The target, the divalent-cation tolerance protein CutA from Micrococcaceae: MTQTPDAEPAPQSPRHVTVQTTADSSEAAEKLASAVVDAQLAACAQVSEIRSFYRWKGDVHHDPEWLVTFKTTASSAPEVQQMLLEQHPYEEPEIIVQPIISGSPGYLDWVSENSRGTGS

The starting binder, a nanobody: EVQLVESGGGLVQPGGSLRLSCAASGFLIFRSRMSWVRQAPGKGLEWVATIRALSGSTDYVDSVKGRFTISRDNAKKSLYLQMNSLRAEDTAVYYCAKTLRKFGEFDSRGQGTLVTVSS

This is the structural model for those sequences.
Amino acid sequence: MTQTPDAEPAPQSPRHVTVQTTADSSEAAEKLASAVVDAQLAACAQVSEIRSFYRWKGDVHHDPEWLVTFKTTASSAPEVQQMLLEQHPYEEPEIIVQPIISGSPGYLDWVSENSRGTGS
Amino acid sequence: EVQLVESGGGLVQPGGSLRLSCAASGFLIFRSRMSWVRQAPGKGLEWVATIRALSGSTDYVDSVKGRFTISRDNAKKSLYLQMNSLRAEDTAVYYCAKTLRKFGEFDSRGQGTLVTVSS
């Protein structure tokens, strides 16, 4: 049995994603992390101290920052982004979504179970 | 904790200049919308100037355009207001403020620095 080639399918979206943001203190980062996880919008949040380098008026500047990485689902990511935008202390916060191409199946199942925005 | 400390106020004659400084701690001014506001004796708060996060684009109330310049030094964690061609109407307590993005209101401000423009 043969069929004519179908139109190219749309790219498949990942089921799991990370959402990342940065903050200018560990206290601010932990508040964001707690807010999202407490709302059950992400299964976990990981906070890392980083150094950020940026160009301003011809010079490179650097500051300590705290990176927050949320493990969540593609379906919950928009609500994570909205909560971060509403609560973030920066005027123009970095809030980016990155696909999880693959991962340990039990871990990814756990992420799905804990990223629904409600308990049960 | 967010802290803002203004300095540089004083008595100056009309037509003179002053440079106000604001030392910021507990946050990154590069990531924040920062403003100068002022309060003349017996009056309410008046917005004077704003500098935006990242781009550093600026905006001013019409009465100070061409005379005042807002700027920041990210390395020194400081905000400045250069005030030239001062007039008696510029007499006020000047406050440095961190603006809340989502509400358009000021999140924090310092204790202020007095500028008096008088003969």

The site on CutA combined strand residues, including Y54, W56, D63 and E65, with loop residues, including D24 and the stretch from H88 to E92. Residues are numbered sequentially along each chain, without an antibody numbering scheme. All structures and binding effects here were predicted by computation, and none was measured.

The first trial, R31A in CDR1, scored far below the starting design. The arginine had formed a salt bridge with target E65, rested against Y90 and shared a backbone hydrogen bond with E91. Alanine offers neither the charge nor the reach, and the nanobody could no longer be placed reliably.

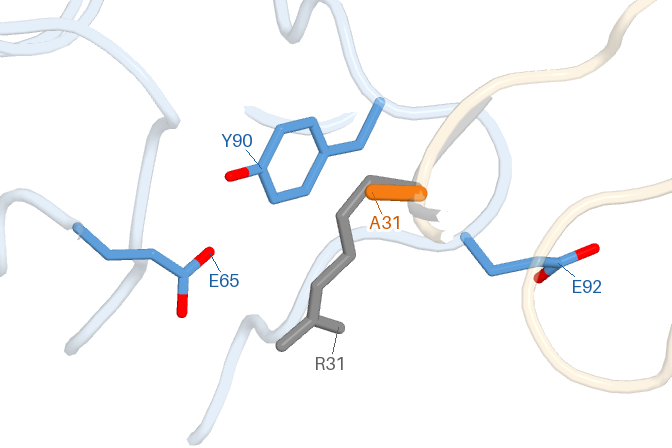
R31A near target E65, Y90 and E92, with the old side chain in gray, the new one in orange and target residues in blue. In every panel, a dashed line is a polar contact in that particular model; a bond that most other predictions lack is treated as absent in the text.

K102R, in CDR3, left computed binding about the same and was not kept. The lysine had only grazed target E86, and arginine found no lasting partner.

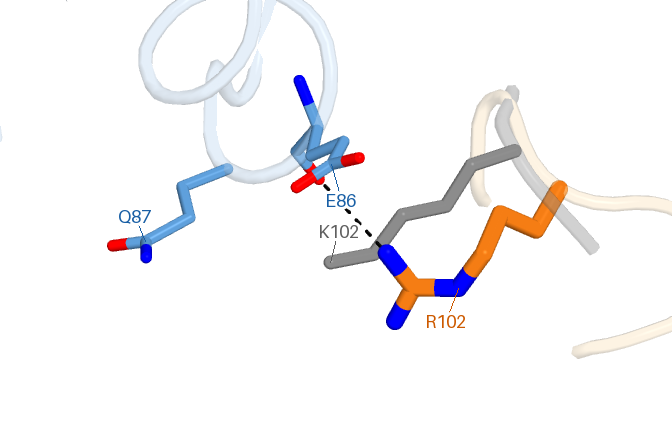
K102R with target E86 and Q87.

L28R, in CDR1, was predicted to be very damaging. Leucine had lain against target D24, D63 and E65, with its backbone hydrogen-bonded to D24. Arginine might seem a natural partner for those acids, but it gave no dependable complex, perhaps because the longer side chain did not fit.

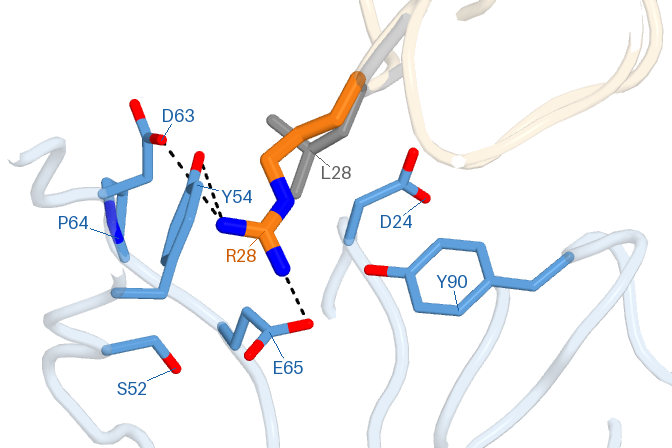
L28R among target D24, D63 and E65.

The predicted effect of F30L/L100R was positive, and this variant became the working design. In CDR1, L30 sat against target Y54 and W56 as phenylalanine had, while CDR3 position 100 had no stable contact before or after. Framework N74 gained hydrogen bonds to target Y54 and H61, and binder R31 lost its salt bridge. Because the mutations came together, neither could be credited alone.

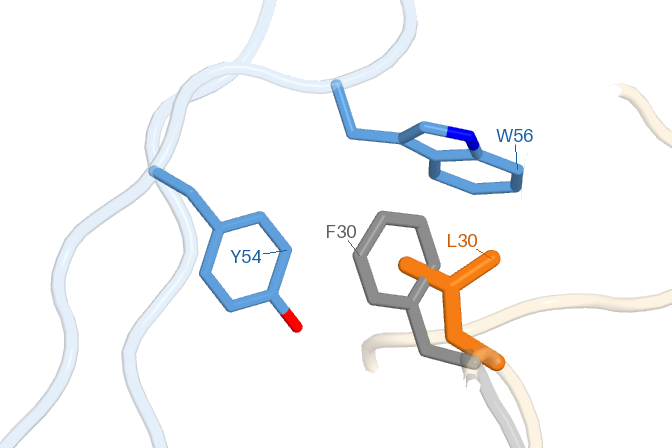
F30L beside target Y54 and W56.

With R52N, in CDR2, computed binding went down sharply. The arginine had formed salt bridges with target E91 and E92. Short, neutral asparagine cannot replace those, which may be why no convincing binding mode emerged.

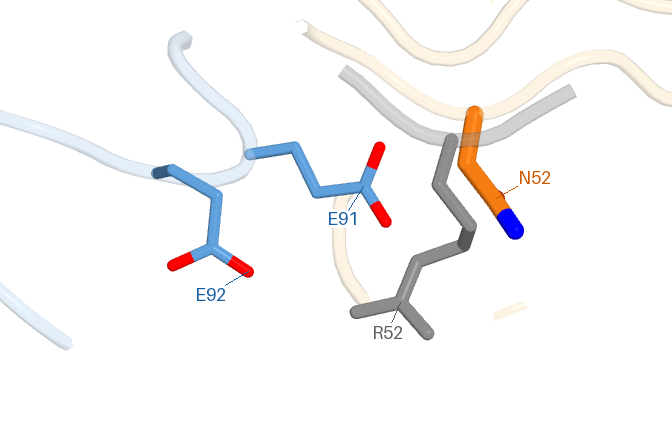
R52N with target E91 and E92.

S32Y, in CDR1, scored above the working design and was carried forward. Serine had merely brushed target E91, whereas tyrosine hydrogen-bonded to D24 and settled against P89 and Y90. A ring tipped with a hydroxyl seemed well suited to a spot where ring-shaped side chains lay beside an acid.

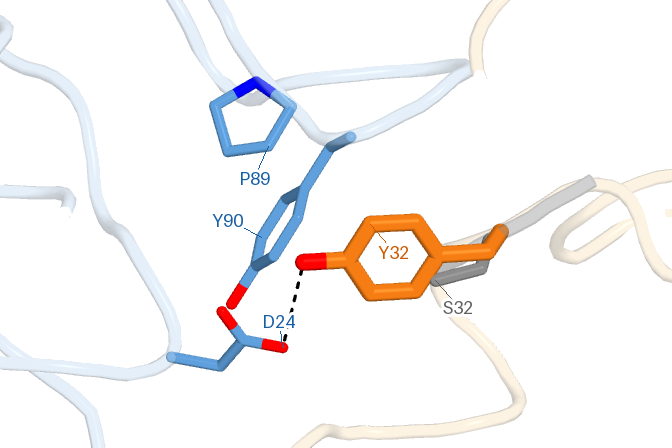
S32Y with target D24, P89 and Y90.

The L28A/Y32T variant was expected to be a much weaker binder. It shortened both the leucine lying on target D24, D63 and E65 and the tyrosine spanning D24, P89 and Y90, and its placement became uncertain. Lost packing was a plausible cause, though the two mutations' shares could not be separated.

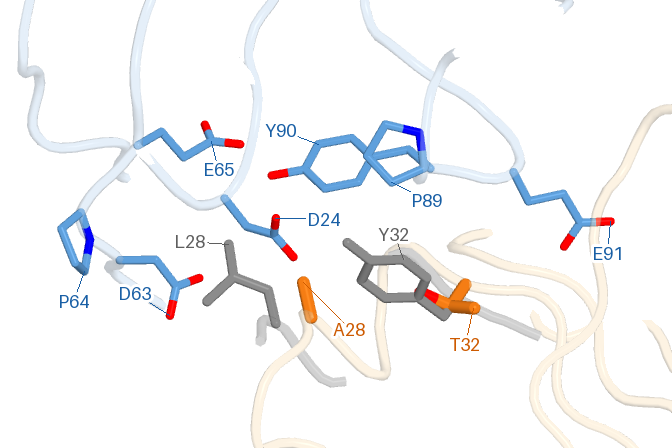
L28A/Y32T with target D24, D63, E65, P89 and Y90.

R100K was predicted to be tolerated, with no real gain, so arginine stayed. In the working design, R100 now hydrogen-bonded to the backbone of target E86, Q87 and H88 and leaned on Q87 and P89. Lysine held none of these contacts, so they did not explain the level result.

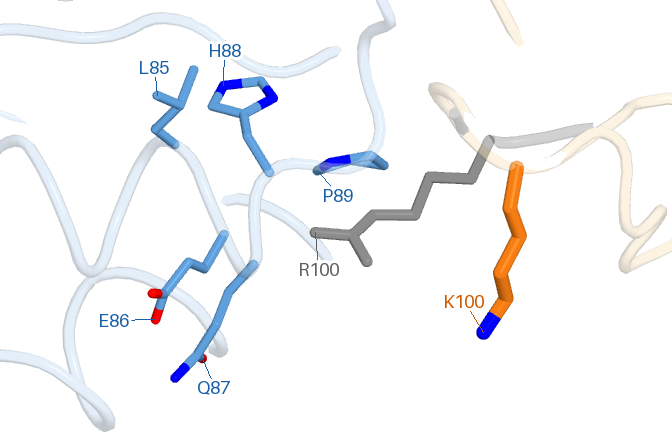
R100K alongside target residues L85 to P89.

R31I had a strongly negative predicted effect. Arginine, whose salt bridge to target E65 was present again in the working design, gave way to a branched hydrophobic side chain, and no reliable complex formed. Together with R31A, this suggested that nonpolar bulk near target Y90 could not stand in for a long, charged side chain.

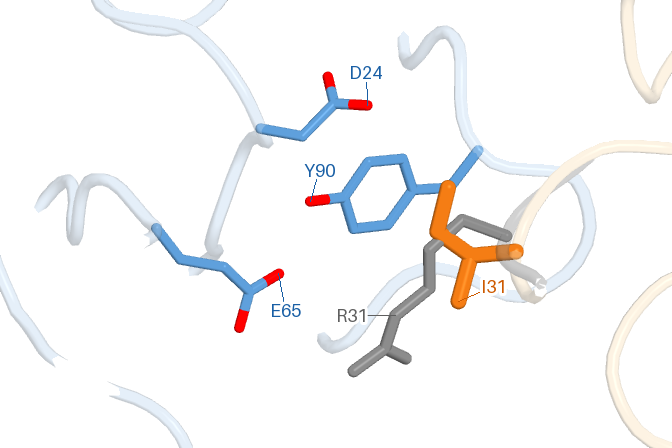
R31I near target D24, E65 and Y90.

Y32K scored below the working design. Lysine replaced the hydrogen bond to target D24 with a salt bridge and still touched P89, but it lost Y90. The ring's broader packing was apparently worth more than a matching charge.

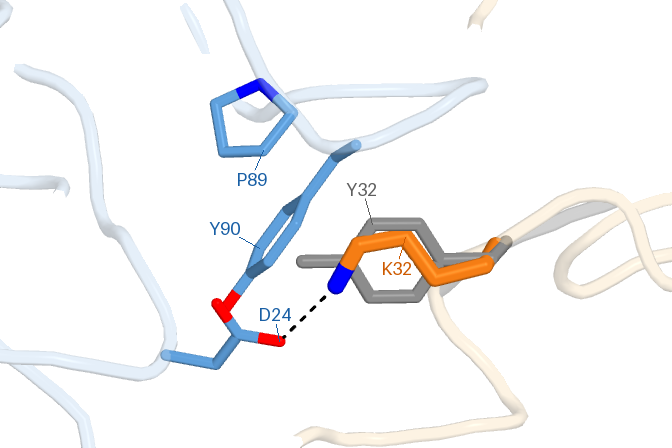
Y32K with target D24, P89 and Y90.

Computed binding went up with L30R, which joined the working design. Arginine kept leucine's contact with target Y54, gave up W56 and formed salt bridges with D63 and E65. Meanwhile, framework R72 came to rest on target W56, and binder L54 and N74 lost hydrogen bonds to target W56 and H61, respectively. Pairing with the strand's acids probably outweighed those losses.

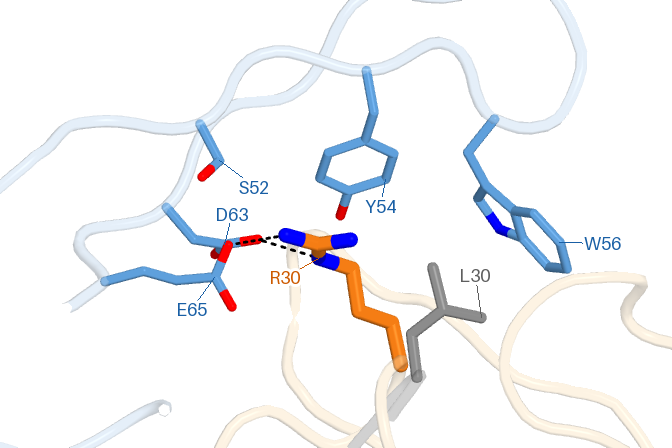
L30R among target Y54, W56, D63 and E65.

L28T/S55I was predicted to be damaging. Threonine preserved the backbone hydrogen bond to target D24 and the packing against D24 and D63, but no longer reached E65. CDR2 position 55 only skimmed target W56 either way, and binder R52 gained a salt bridge to target E92. The smaller residue at 28 was the likelier cause, although it was not tested alone.

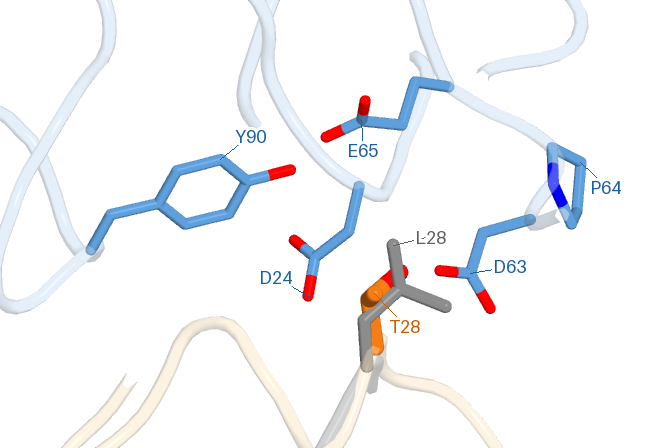
L28T with target D24, D63 and E65.

R100K, tried on the updated working design, again scored about level and was not adopted. Arginine had been hydrogen-bonding to the backbone of target L85, H88 and Y90, while lysine made no persistent contact. Binder R101 picked up the bonds to target L85 and Y90, which may have compensated.

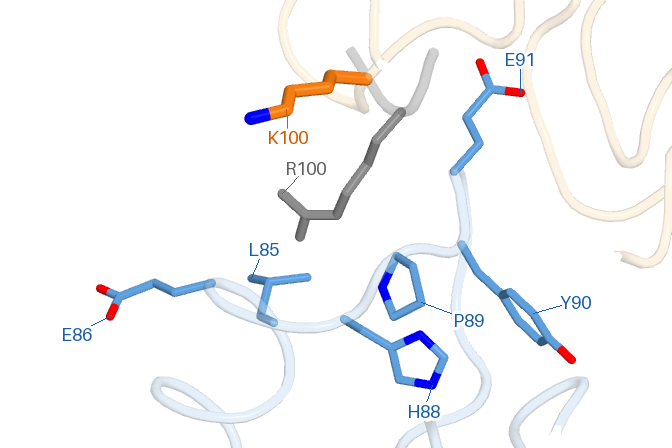
R100K near target L85, H88, P89 and Y90.

R101G, in CDR3, was predicted to be advantageous and was kept. In the working design this arginine had only glanced off target E86, whereas glycine made a backbone-to-backbone hydrogen bond with P89. On either side, binder R100 gained a hydrogen bond to the backbone of target Q87, and binder K102 a salt bridge with target E92. Glycine's flexibility may have let the loop seat more closely.

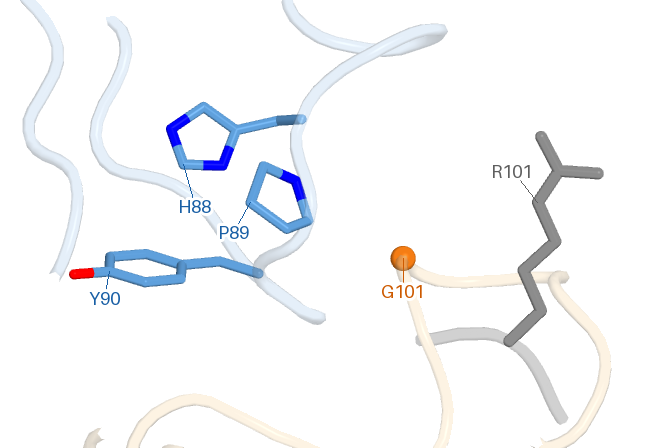
R101G with target H88, P89 and Y90, the old binder superimposed on the new pose.

R30Y was expected to make a weaker binder. Tyrosine still lay against target Y54, but the salt bridges to D63 and E65 were gone, supporting the idea that charge was arginine's advantage here.

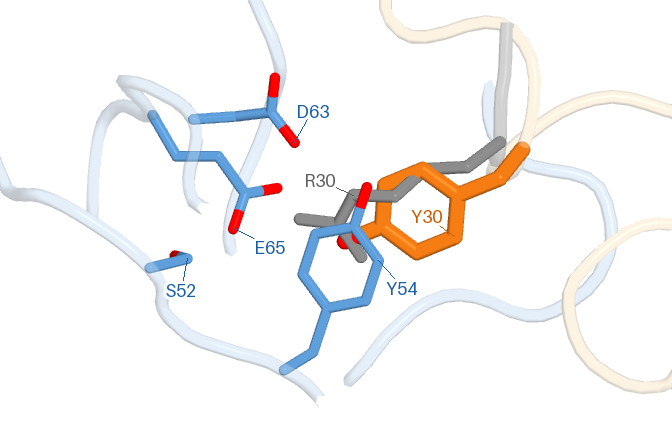
R30Y beside target Y54, D63 and E65.

R52T/R100G scored far below the working design. Threonine touched target E91 without arginine's salt bridge, and G100 lost the hydrogen bond to target Q87 and scarcely reached P89. The hydrogen bonds from binder G101 and N74 also disappeared, as did the contact of binder R72 with target W56. Losing the charge at 52 echoed R52N, but a second consecutive glycine could also have loosened CDR3.

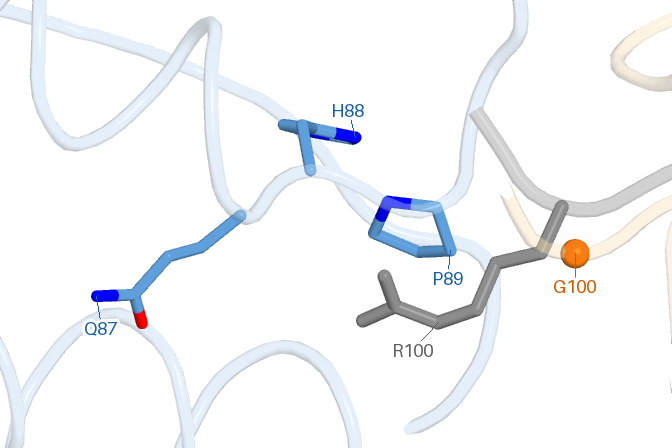
R100G with target Q87, H88 and P89.

A53H, in CDR2, sent computed binding steeply down. Like alanine, histidine lay against target E91 and hydrogen-bonded to it through the backbone, so the local contacts did not explain the drop. In the framework, D73 replaced R72 against target W56, and N74 lost its hydrogen bond to target Y54, hinting that the larger residue shifted the nanobody.

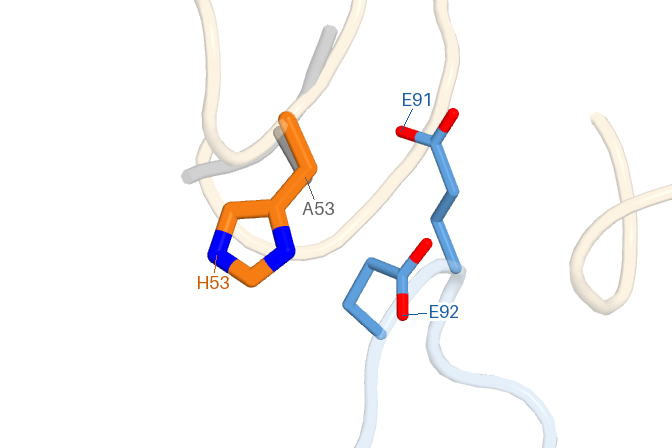
A53H beside target E91 and E92.

The best design carried F30R/S32Y/L100R/R101G relative to the start. It scored far above the starting nanobody, and its interface was predicted with confidence.

Its sequence: EVQLVESGGGLVQPGGSLRLSCAASGFLIRRYRMSWVRQAPGKGLEWVATIRALSGSTDYVDSVKGRFTISRDNAKKSLYLQMNSLRAEDTAVYYCAKTRGKFGEFDSRGQGTLVTVSS

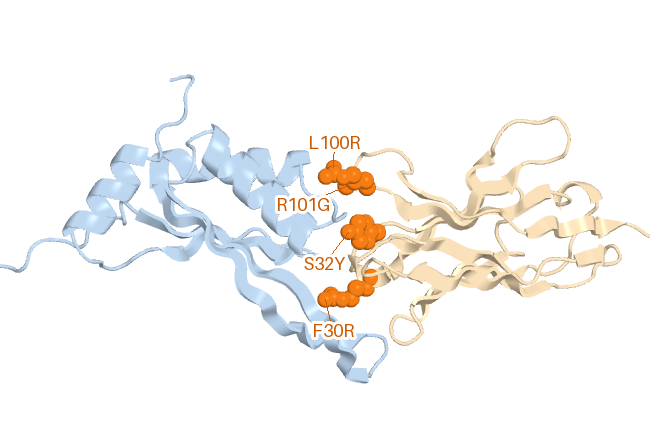
The whole final complex, with the target in pale blue, the binder in pale orange and side chains that differ from the start as orange spheres.

Overall, the predictions favored a binder that met CutA's acids with well-placed arginines: R30 facing target D63 and E65, R31 facing E65, and R52 facing E91. Binder R33 and K102 added salt bridges to target E91 and E92, while framework R72 and N74 covered target W56. At other positions, packing appeared to matter more than charge. Leucine was preferred at binder position 28, tyrosine at 32, against target P89 and Y90, and small alanine over histidine at 53. In CDR3, glycine was favored at 101, and either arginine or lysine served at 100 in the designs where they were compared.

The changes to avoid, by the same predictions, were neutral replacements for the arginines at binder positions 30, 31 and 52, smaller side chains at 32 and probably 28, and added bulk at 53. A nearby acid was not reason enough to add positive charge, since both arginine at 28 and lysine at 32 lowered computed binding.